Nanobody swaps against an AMP-binding enzyme C-terminal domain

The binder covers a surface of loops, short stretches of strand and helix on an AMP-binding enzyme C-terminal domain-containing protein from Pseudomonadota. It is a 120-residue nanobody, numbered sequentially along the chain. Nothing here is measured in a lab: both structures and outcomes are computed.

Target: MIISGGYNVYPKEVEDILNELNQIDETAVFGIPDNDLGERVAAAIVMVKNEQFNQVEIETFVNNKLARYKQPRRYVVLDSLPRNTMGKVQKNELRSKFSRP

Starting design: QVQLQESGGGLVQAGGSLRLSCAASGSKVSAYTNGWYRQAPGKQRELLASISNTGSTNYADSVKDRFTISRDNAKNTVYLQINSLKPEDTAVYYCNSQRGSRRLGLLDYWGQGTQVTVSS

Computed backbone of the complex, before any changes:
Amino acid sequence: MIISGGYNVYPKEVEDILNELNQIDETAVFGIPDNDLGERVAAAIVMVKNEQFNQVEIETFVNNKLARYKQPRRYVVLDSLPRNTMGKVQKNELRSKFSRP
Amino acid sequence: QVQLQESGGGLVQAGGSLRLSCAASGSKVSAYTNGWYRQAPGKQRELLASISNTGSTNYADSVKDRFTISRDNAKNTVYLQINSLKPEDTAVYYCNSQRGSRRLGLLDYWGQGTQVTVSS
């Protein structure tokens, strides 16, 4: 659960919306520190092979489906999501890598 | 299709060192969580070390002071430096690459292995 501006944001709800896009292979939604909000919503995106990342297109889709406070305020494009040897996505590694100092 | 080929094994005296290599083709090693495992005769395969696609490493307690995993993206190769070898380290050593895909599930690739034999 992410707490952004006093609102509860559930990563799975946001991930489920992003996963409706056929050009996205995987997504992981996580919170990163924000001076104004406490946390802001971030999304790591893995594109389907040969699909190009288009942030405006993705944001347009998300804007029609999610309330503004749930929408990712940062997108990062990765070749793959970090996983442990059991195959589980390691959101702590995403937060560590993409949090600002 | 991802293919993994281990090399660098062999016979070494106790106290010696080897560097094992896992050369990958068909994809970039930096897109995977890479692991090194070993299996001695009659024993279960055990995880020794892993390196995630973000560079985070993890080690089994039994080897953490003696073994080092690393990755060279330019050579598309994952390494295991194995130092202060003991006869108990004798095993076949395997590299592994794992990646998730929403369409295909967990993708899991193994090399054929390289033998390490440590003489007393």
């Amino acid at each position: 659960m992410i707490i952004s501006g006093g609102y509860n944001v559930y990563p799975k709800e946001v991930e489920d919306i992003l996963n409706e896009l056929n050009q996205i292979d995987e997504t992981a939604v996580f919170g990163i520190p924000d001076n104004d909000l406490g946390e802001r919503v971030a999304a790591a995106i893995v594109m389907v092979k040969n699909e190009q990342f288009n942030q405006v297109e993705i944001e347009t889709f998300v804007n029609n489906k999610l309330a503004r406070y749930k929408q990712p305020r940062r997108y990062v494009v990765l070749d793959s999501l970090p996983r442990n040897t059991m195959g589980k996505v390691q959101k702590n590694e995403l937060r560590s890598k993409f949090s600002r100092p | 299709q991802v293919q993994l080929q281990e090399s660098g094994g062999g016979l070494v005296q106790a106290g010696g060192s080897l560097r094992l290599s896992c050369a990958a083709s068909g994809s970039k090693v930096s897109a995977y969580t890479n692991g090194w495992y070993r299996q001695a005769p009659g024993k279960q395969r055990e995880l020794l070390a892993s390196i995630s696609n973000t560079g985070s490493t993890n080690y089994a307690d039994s080897v953490k002071d003696r073994f080092t995993i690393s990755r060279d993206n330019a050579k598309n190769t994952v390494y295991l430096q194995i130092n202060s070898l003991k006869p108990e380290d004798t095993a076949v050593y395997y590299c592994n690459s794992q990646r998730g895909s929403r369409r295909l599930g967990l993708l899991d690739y193994w090399g054929q292995g390289t033998q390490v034999t440590v003489s007393s």

Each round modifies the current lead, initially the starting design. Swaps always name binder residues.

1. A31H/N53W/S56R changes A31 and N53, which hydrogen-bond to target S80, and S56, which rests on target E93. Following these swaps, predicted binding is reduced. The variant has no reliable placement, and no single swap can be blamed.

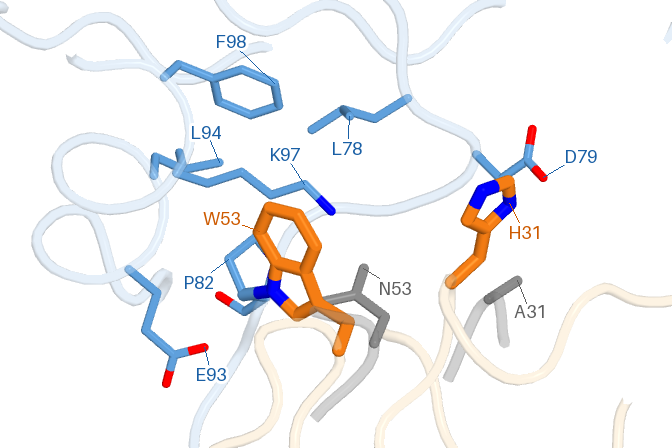
N53W and A31H near target D79, P82 and L94, with old side chains gray, new ones orange and target residues blue. These views use one predicted model apiece and draw its polar contacts as dashes; the text follows the consensus of the predictions, so the two can differ.

2. A31K/Y32F/R99K alters A31 and Y32, both beside target S80, and R99, which hydrogen-bonds to the backbone of target D79. The binder is now expected to bind less readily. Its position is uncertain, leaving the cause open.

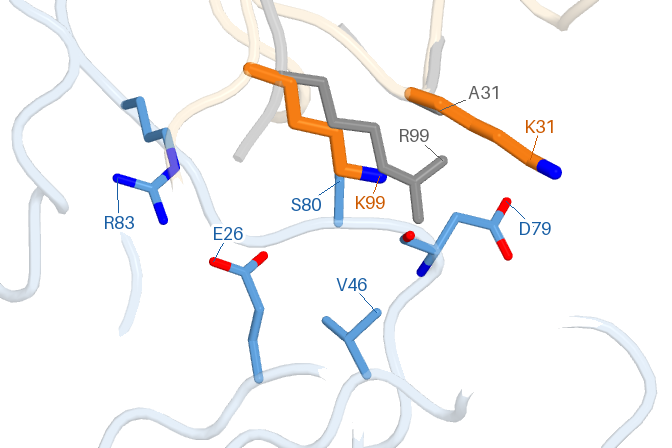
R99K and A31K near target E26, D79 and S80.

3. T33K/S50T/G100A replaces T33, which bonds to the backbone of target R83, along with S50, which grazes target T85, and G100, which grazes target E26 and R83. The prediction for this set is affinity-reducing. No dependable pose emerges; all three residues grow, so crowding is possible.

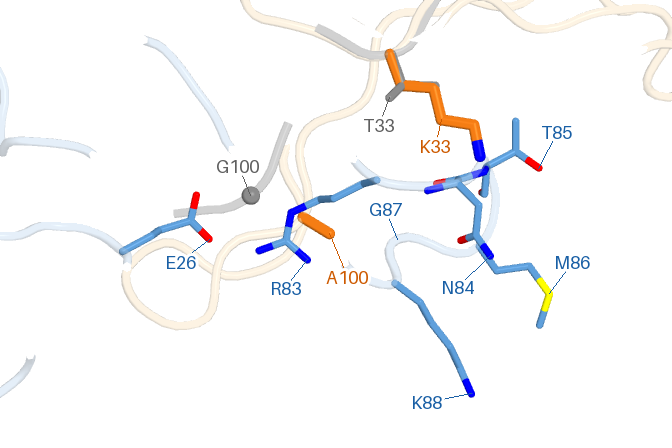
T33K and G100A near target E26, R83 and T85.

4. G100P puts proline in place of the CDR3 glycine that brushes target E26 and R83. With this swap, predicted binding goes up, and the variant becomes the current lead. P100 rests against target R83 and the binder shifts: S52 leaves target E93 for the R83–T85 loop, while binder T33 and L47 lose contacts there. Proline may help by adding contact and stiffening CDR3.

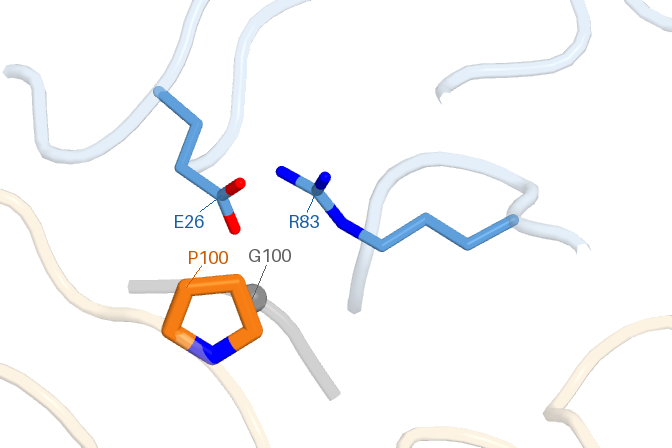
G100P beside target E26 and R83.

5. N53S shortens a CDR2 residue now hydrogen-bonded to target S80 and the backbone of target L81 and R83. The swap is predicted to be highly detrimental to binding. The binder cannot be placed with confidence; serine is probably too short for the bonds this shifted pose relies on.

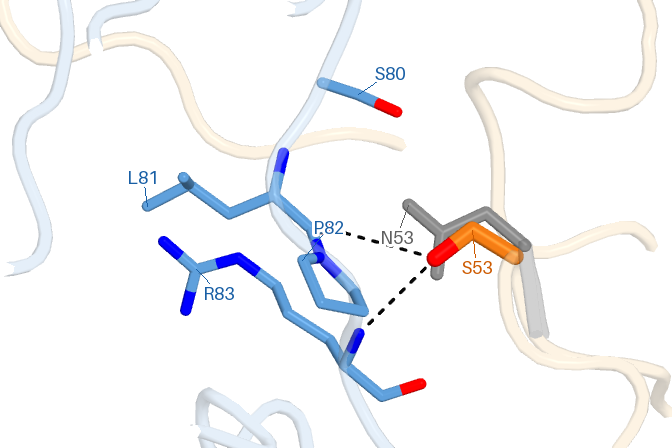
N53S beside target S80, L81, P82 and R83.

6. A31K/N53D/P100H changes A31 and N53, both bonded to target S80, and the proline against target R83. Following these swaps, computed binding is greatly reduced. There is no trustworthy pose to interpret, though losing N53 may again contribute.

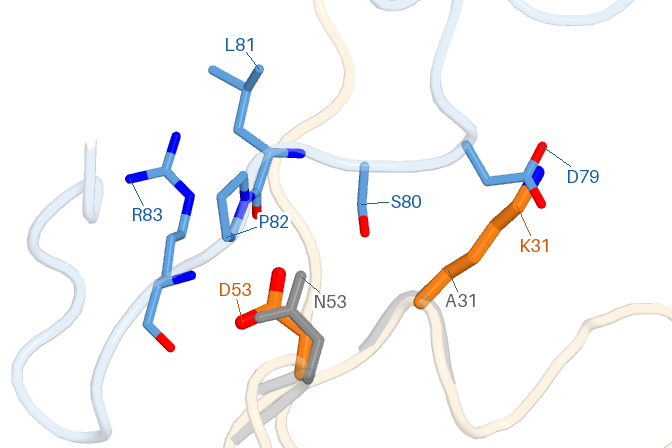
A31K and N53D along target D79 to R83.

7. T54L/S56Y/P100G replaces T54, which touches target P82 and E93 and bonds to the R83 backbone, S56, which skims target T85, and P100, which leans on target R83. The binder is now predicted to bind far more readily, and this becomes the current lead. The pose shifts again, restoring the contacts of binder T33 and L47. L54 nestles among target P82, E93, L94 and K97, while Y56 lies on target E93 and S96 and bonds to the K97 backbone. Covering nonpolar surface on this helix plausibly helps, though no swap is tested alone.

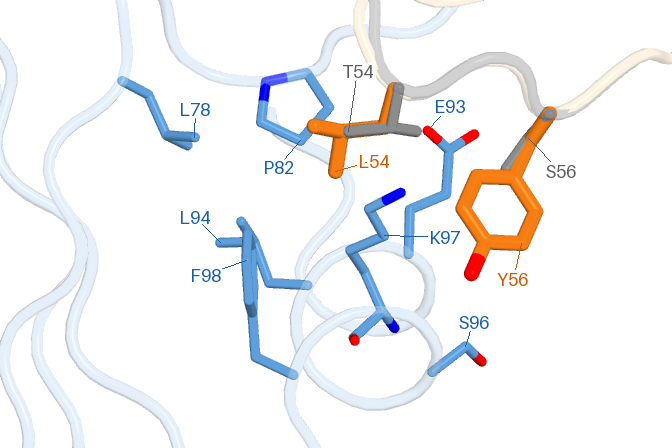
T54L and S56Y near target P82, E93, L94, S96 and K97.

8. L54Y enlarges the leucine seated among target P82, E93, L94 and K97. The swap is computed to be strongly affinity-reducing. Y54 keeps those neighbors, but Y56 loses its contacts with target S96 and K97, and binder Q98 loses its bond to target G87. The ring is probably too bulky to fit without displacing other parts of the binder.

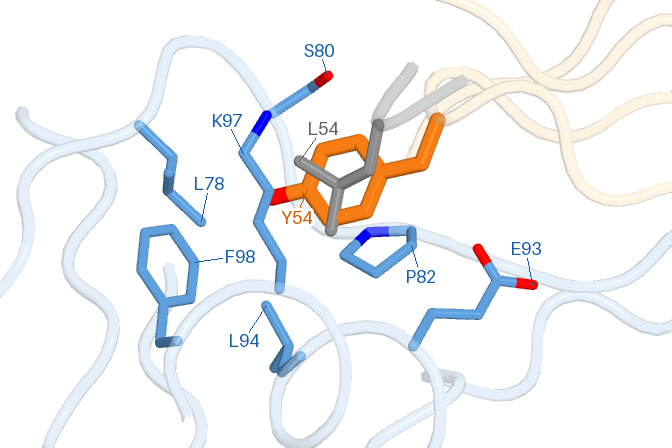
L54Y among target P82, E93, L94 and K97.

9. T33I/S52G/L54K changes T33, bonded to the backbone of target R83, S52, bonded to target E93, and the leucine against target P82 and L94. With these swaps, predicted binding goes down sharply. The pose is unresolved; losing hydroxyls and putting a charge in a largely nonpolar site are both plausible costs.

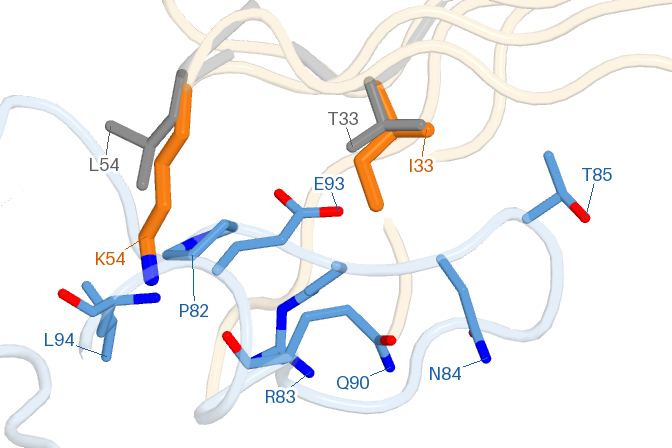
L54K and T33I near target P82, R83, E93 and L94.

10. A31H/N53L/Y56N alters A31 and N53 at target S80 and the tyrosine spanning target E93, S96 and K97. The set is predicted to be very detrimental to binding. H31 adds a bond to target D79, L53 lies along target S80–P82 without the old hydrogen bonds, and N56 bonds to target E93 but reaches no farther. Binder L54 also leaves target L94. Reduced coverage of the helix may outweigh the new bonds.

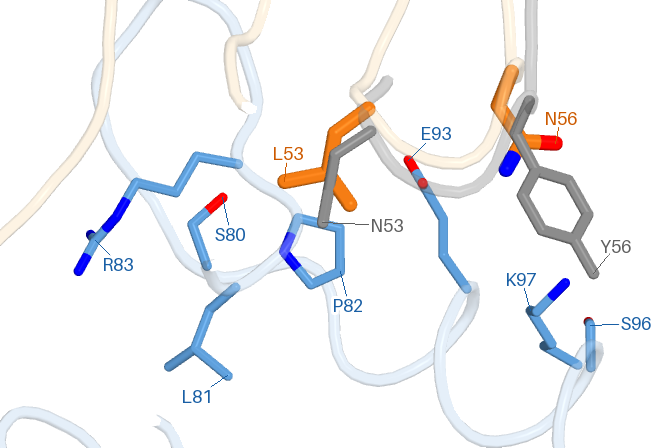
N53L and Y56N near target S80, P82, E93 and K97.

11. S50N/Y56M/G100S replaces Y56 on the target helix, plus S50 and G100, which lightly touch target T85 and R83 respectively. Following these swaps, modelled binding is much reduced. With no credible pose, contacts cannot explain the drop.

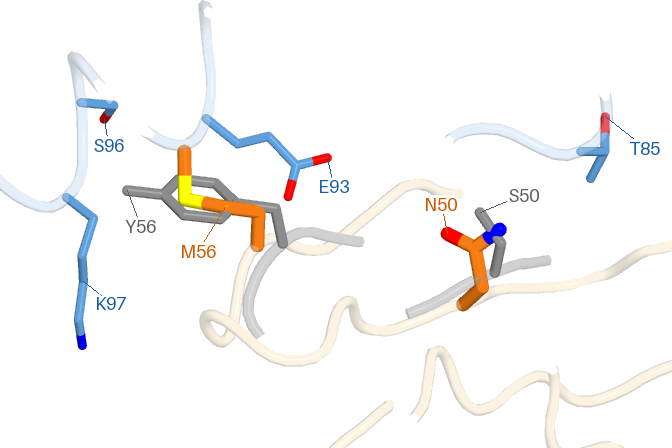
Y56M and S50N near target T85, E93, S96 and K97.

12. L104R changes a CDR3 leucine with no consistent target contact. The binder is expected to bind about as before, and the current lead stays. Arginine finds no lasting partner either, suggesting that this side chain lies outside the interface.

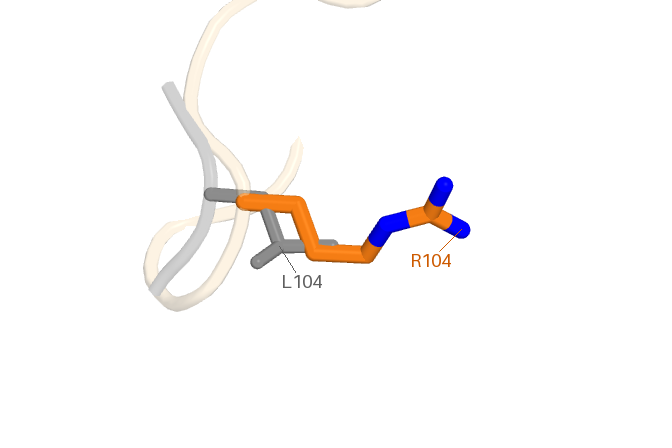
L104R, with no target residue close enough to be drawn.

13. R102L removes an arginine that hydrogen-bonds to the backbone of target N19, I24 and D25. The prediction for this swap is affinity-reducing. L102 still touches target D25 and bonds to it through its own backbone, but the side-chain bonds vanish. Leucine's lack of hydrogen-bond donors in its side chain likely explains the loss.

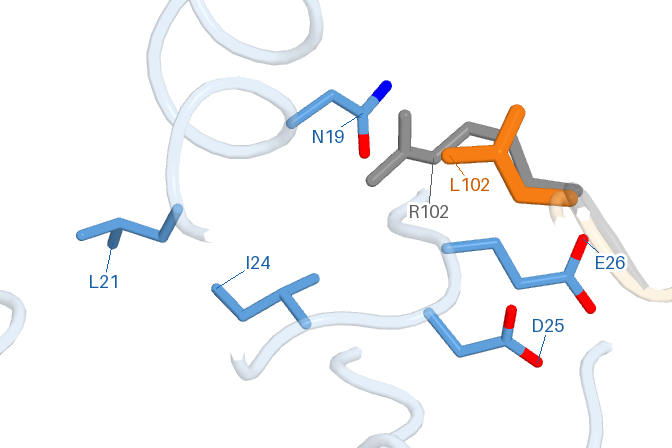
R102L beside target N19, I24 and D25.

14. A31Y/Q98G/R102Y changes that same arginine, A31 at target S80, and Q98, which bonds to the backbone of target T85 and G87. With these swaps, computed binding goes down steeply. No clear placement results, perhaps because CDR3 loses anchors on separate parts of the target.

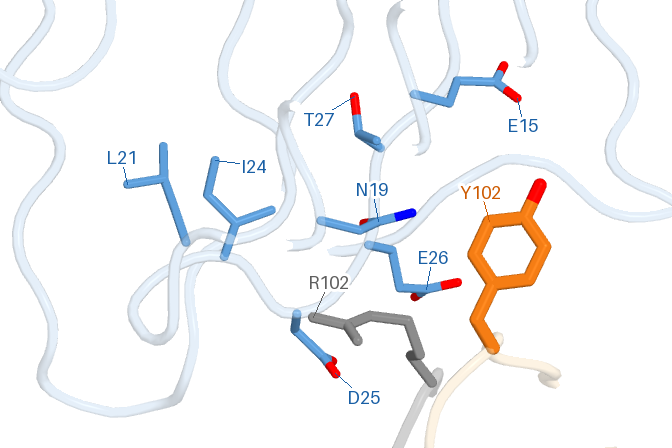
R102Y near target N19, L21, I24 and D25.

15. A31K/Y56S/L106R replaces A31 at target S80, Y56 on the target helix, and L106, which rests on target G87. The combination is predicted to be detrimental to binding. K31 reaches target D79 and R106 bonds to the backbone of target T85, but S56 touches only target E93. Binder T33, L54 and Q98 also lose contacts. As in round 10, shrinking Y56 may loosen the hold on the helix.

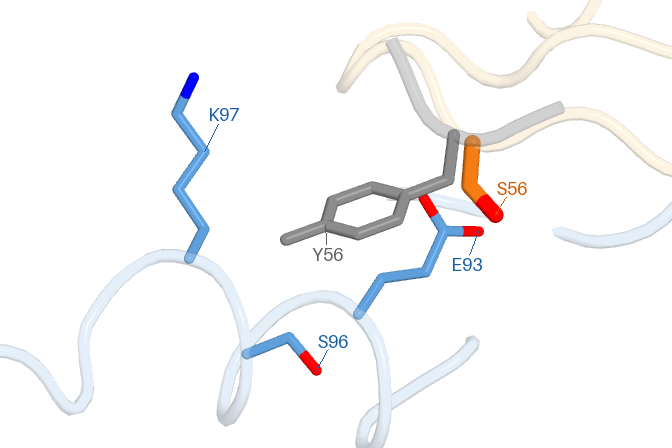
Y56S beside target E93, S96 and K97.

16. S101D replaces a CDR3 serine hydrogen-bonded to target D25. Following this swap, predicted binding is greatly reduced. The binder has no reliable pose, and repulsion between the new carboxylate and target D25 and E26 is a likely reason.

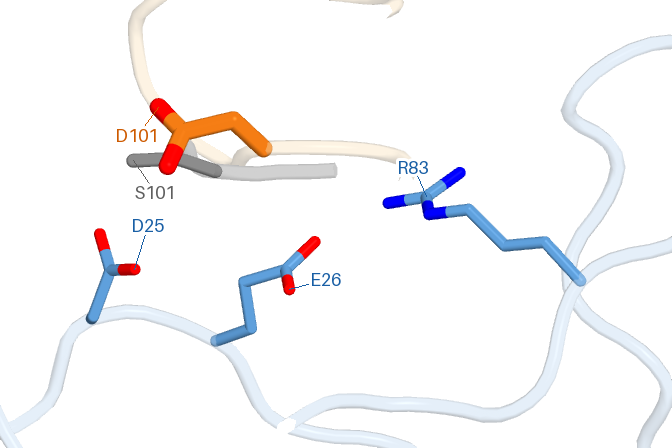
S101D near target D25, E26 and R83.

17. N53S/R103F/D108N changes N53, which bonds to target S80 and touches P82, R103, whose backbone bonds to target D25, and D108, which has no persistent target contact. The binder is now predicted to bind more readily, and this becomes the current lead. F103 lies against target D25 and V48, binder R102 gains bonds to target N19 and the L21 backbone, and S53 only grazes target S80–P82. A better-seated CDR3 may explain the gain, though no swap is isolated. Unlike in round 5, N53S is tolerated, perhaps because the pose differs and binder L54 and Y56 now support CDR2.

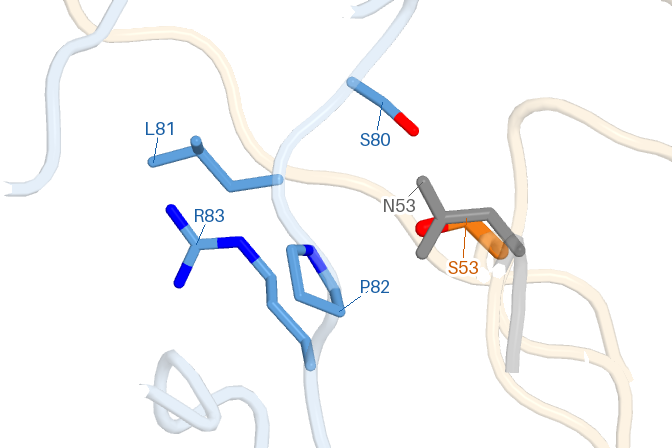
N53S alongside target S80, L81, P82 and R83.

The best design overall comes from round 17 and carries N53S/T54L/S56Y/R103F/D108N, with position 100 back at glycine. Its predicted binding is far better than that of the start, and its interface is modelled with confidence.

Final design: QVQLQESGGGLVQAGGSLRLSCAASGSKVSAYTNGWYRQAPGKQRELLASISSLGYTNYADSVKDRFTISRDNAKNTVYLQINSLKPEDTAVYYCNSQRGSRFLGLLNYWGQGTQVTVSS

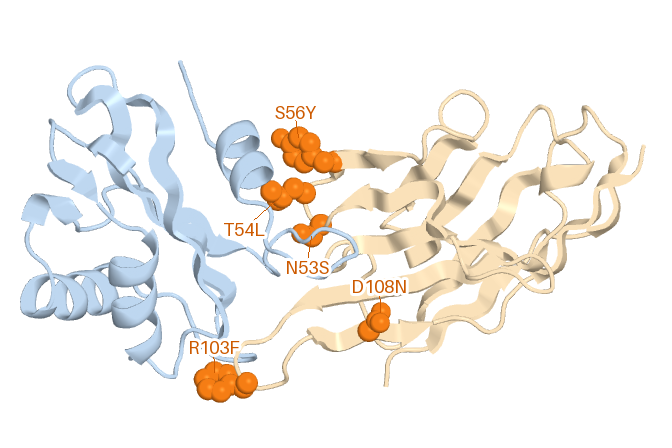
The whole final complex, with the target pale blue, the binder pale orange and side chains that differ from the start as orange spheres.

Against this target, the predictions favor a CDR2 that covers target P82 and the E93–K97 helix, with a medium-sized aliphatic residue at binder position 54 and tyrosine at 56. Along the target's D79–G87 loop, the favored designs keep binder T33, Q98 and R99 as hydrogen-bond partners for exposed backbone, with binder L47 and L106 adding nonpolar contact. Around target D25, they have a small neutral hydroxyl at binder 101, arginine at 102 and, on less direct evidence, phenylalanine at 103.

The predictions argue against tyrosine at binder 54, a negative charge at 101 and loss of the arginine at 102. Replacing binder A31, T33 or Y56 also fares poorly, though only combinations are tested. The preferred residues at binder 53 and 100 appear to depend on the rest of the design, while 104 accepts either leucine or arginine.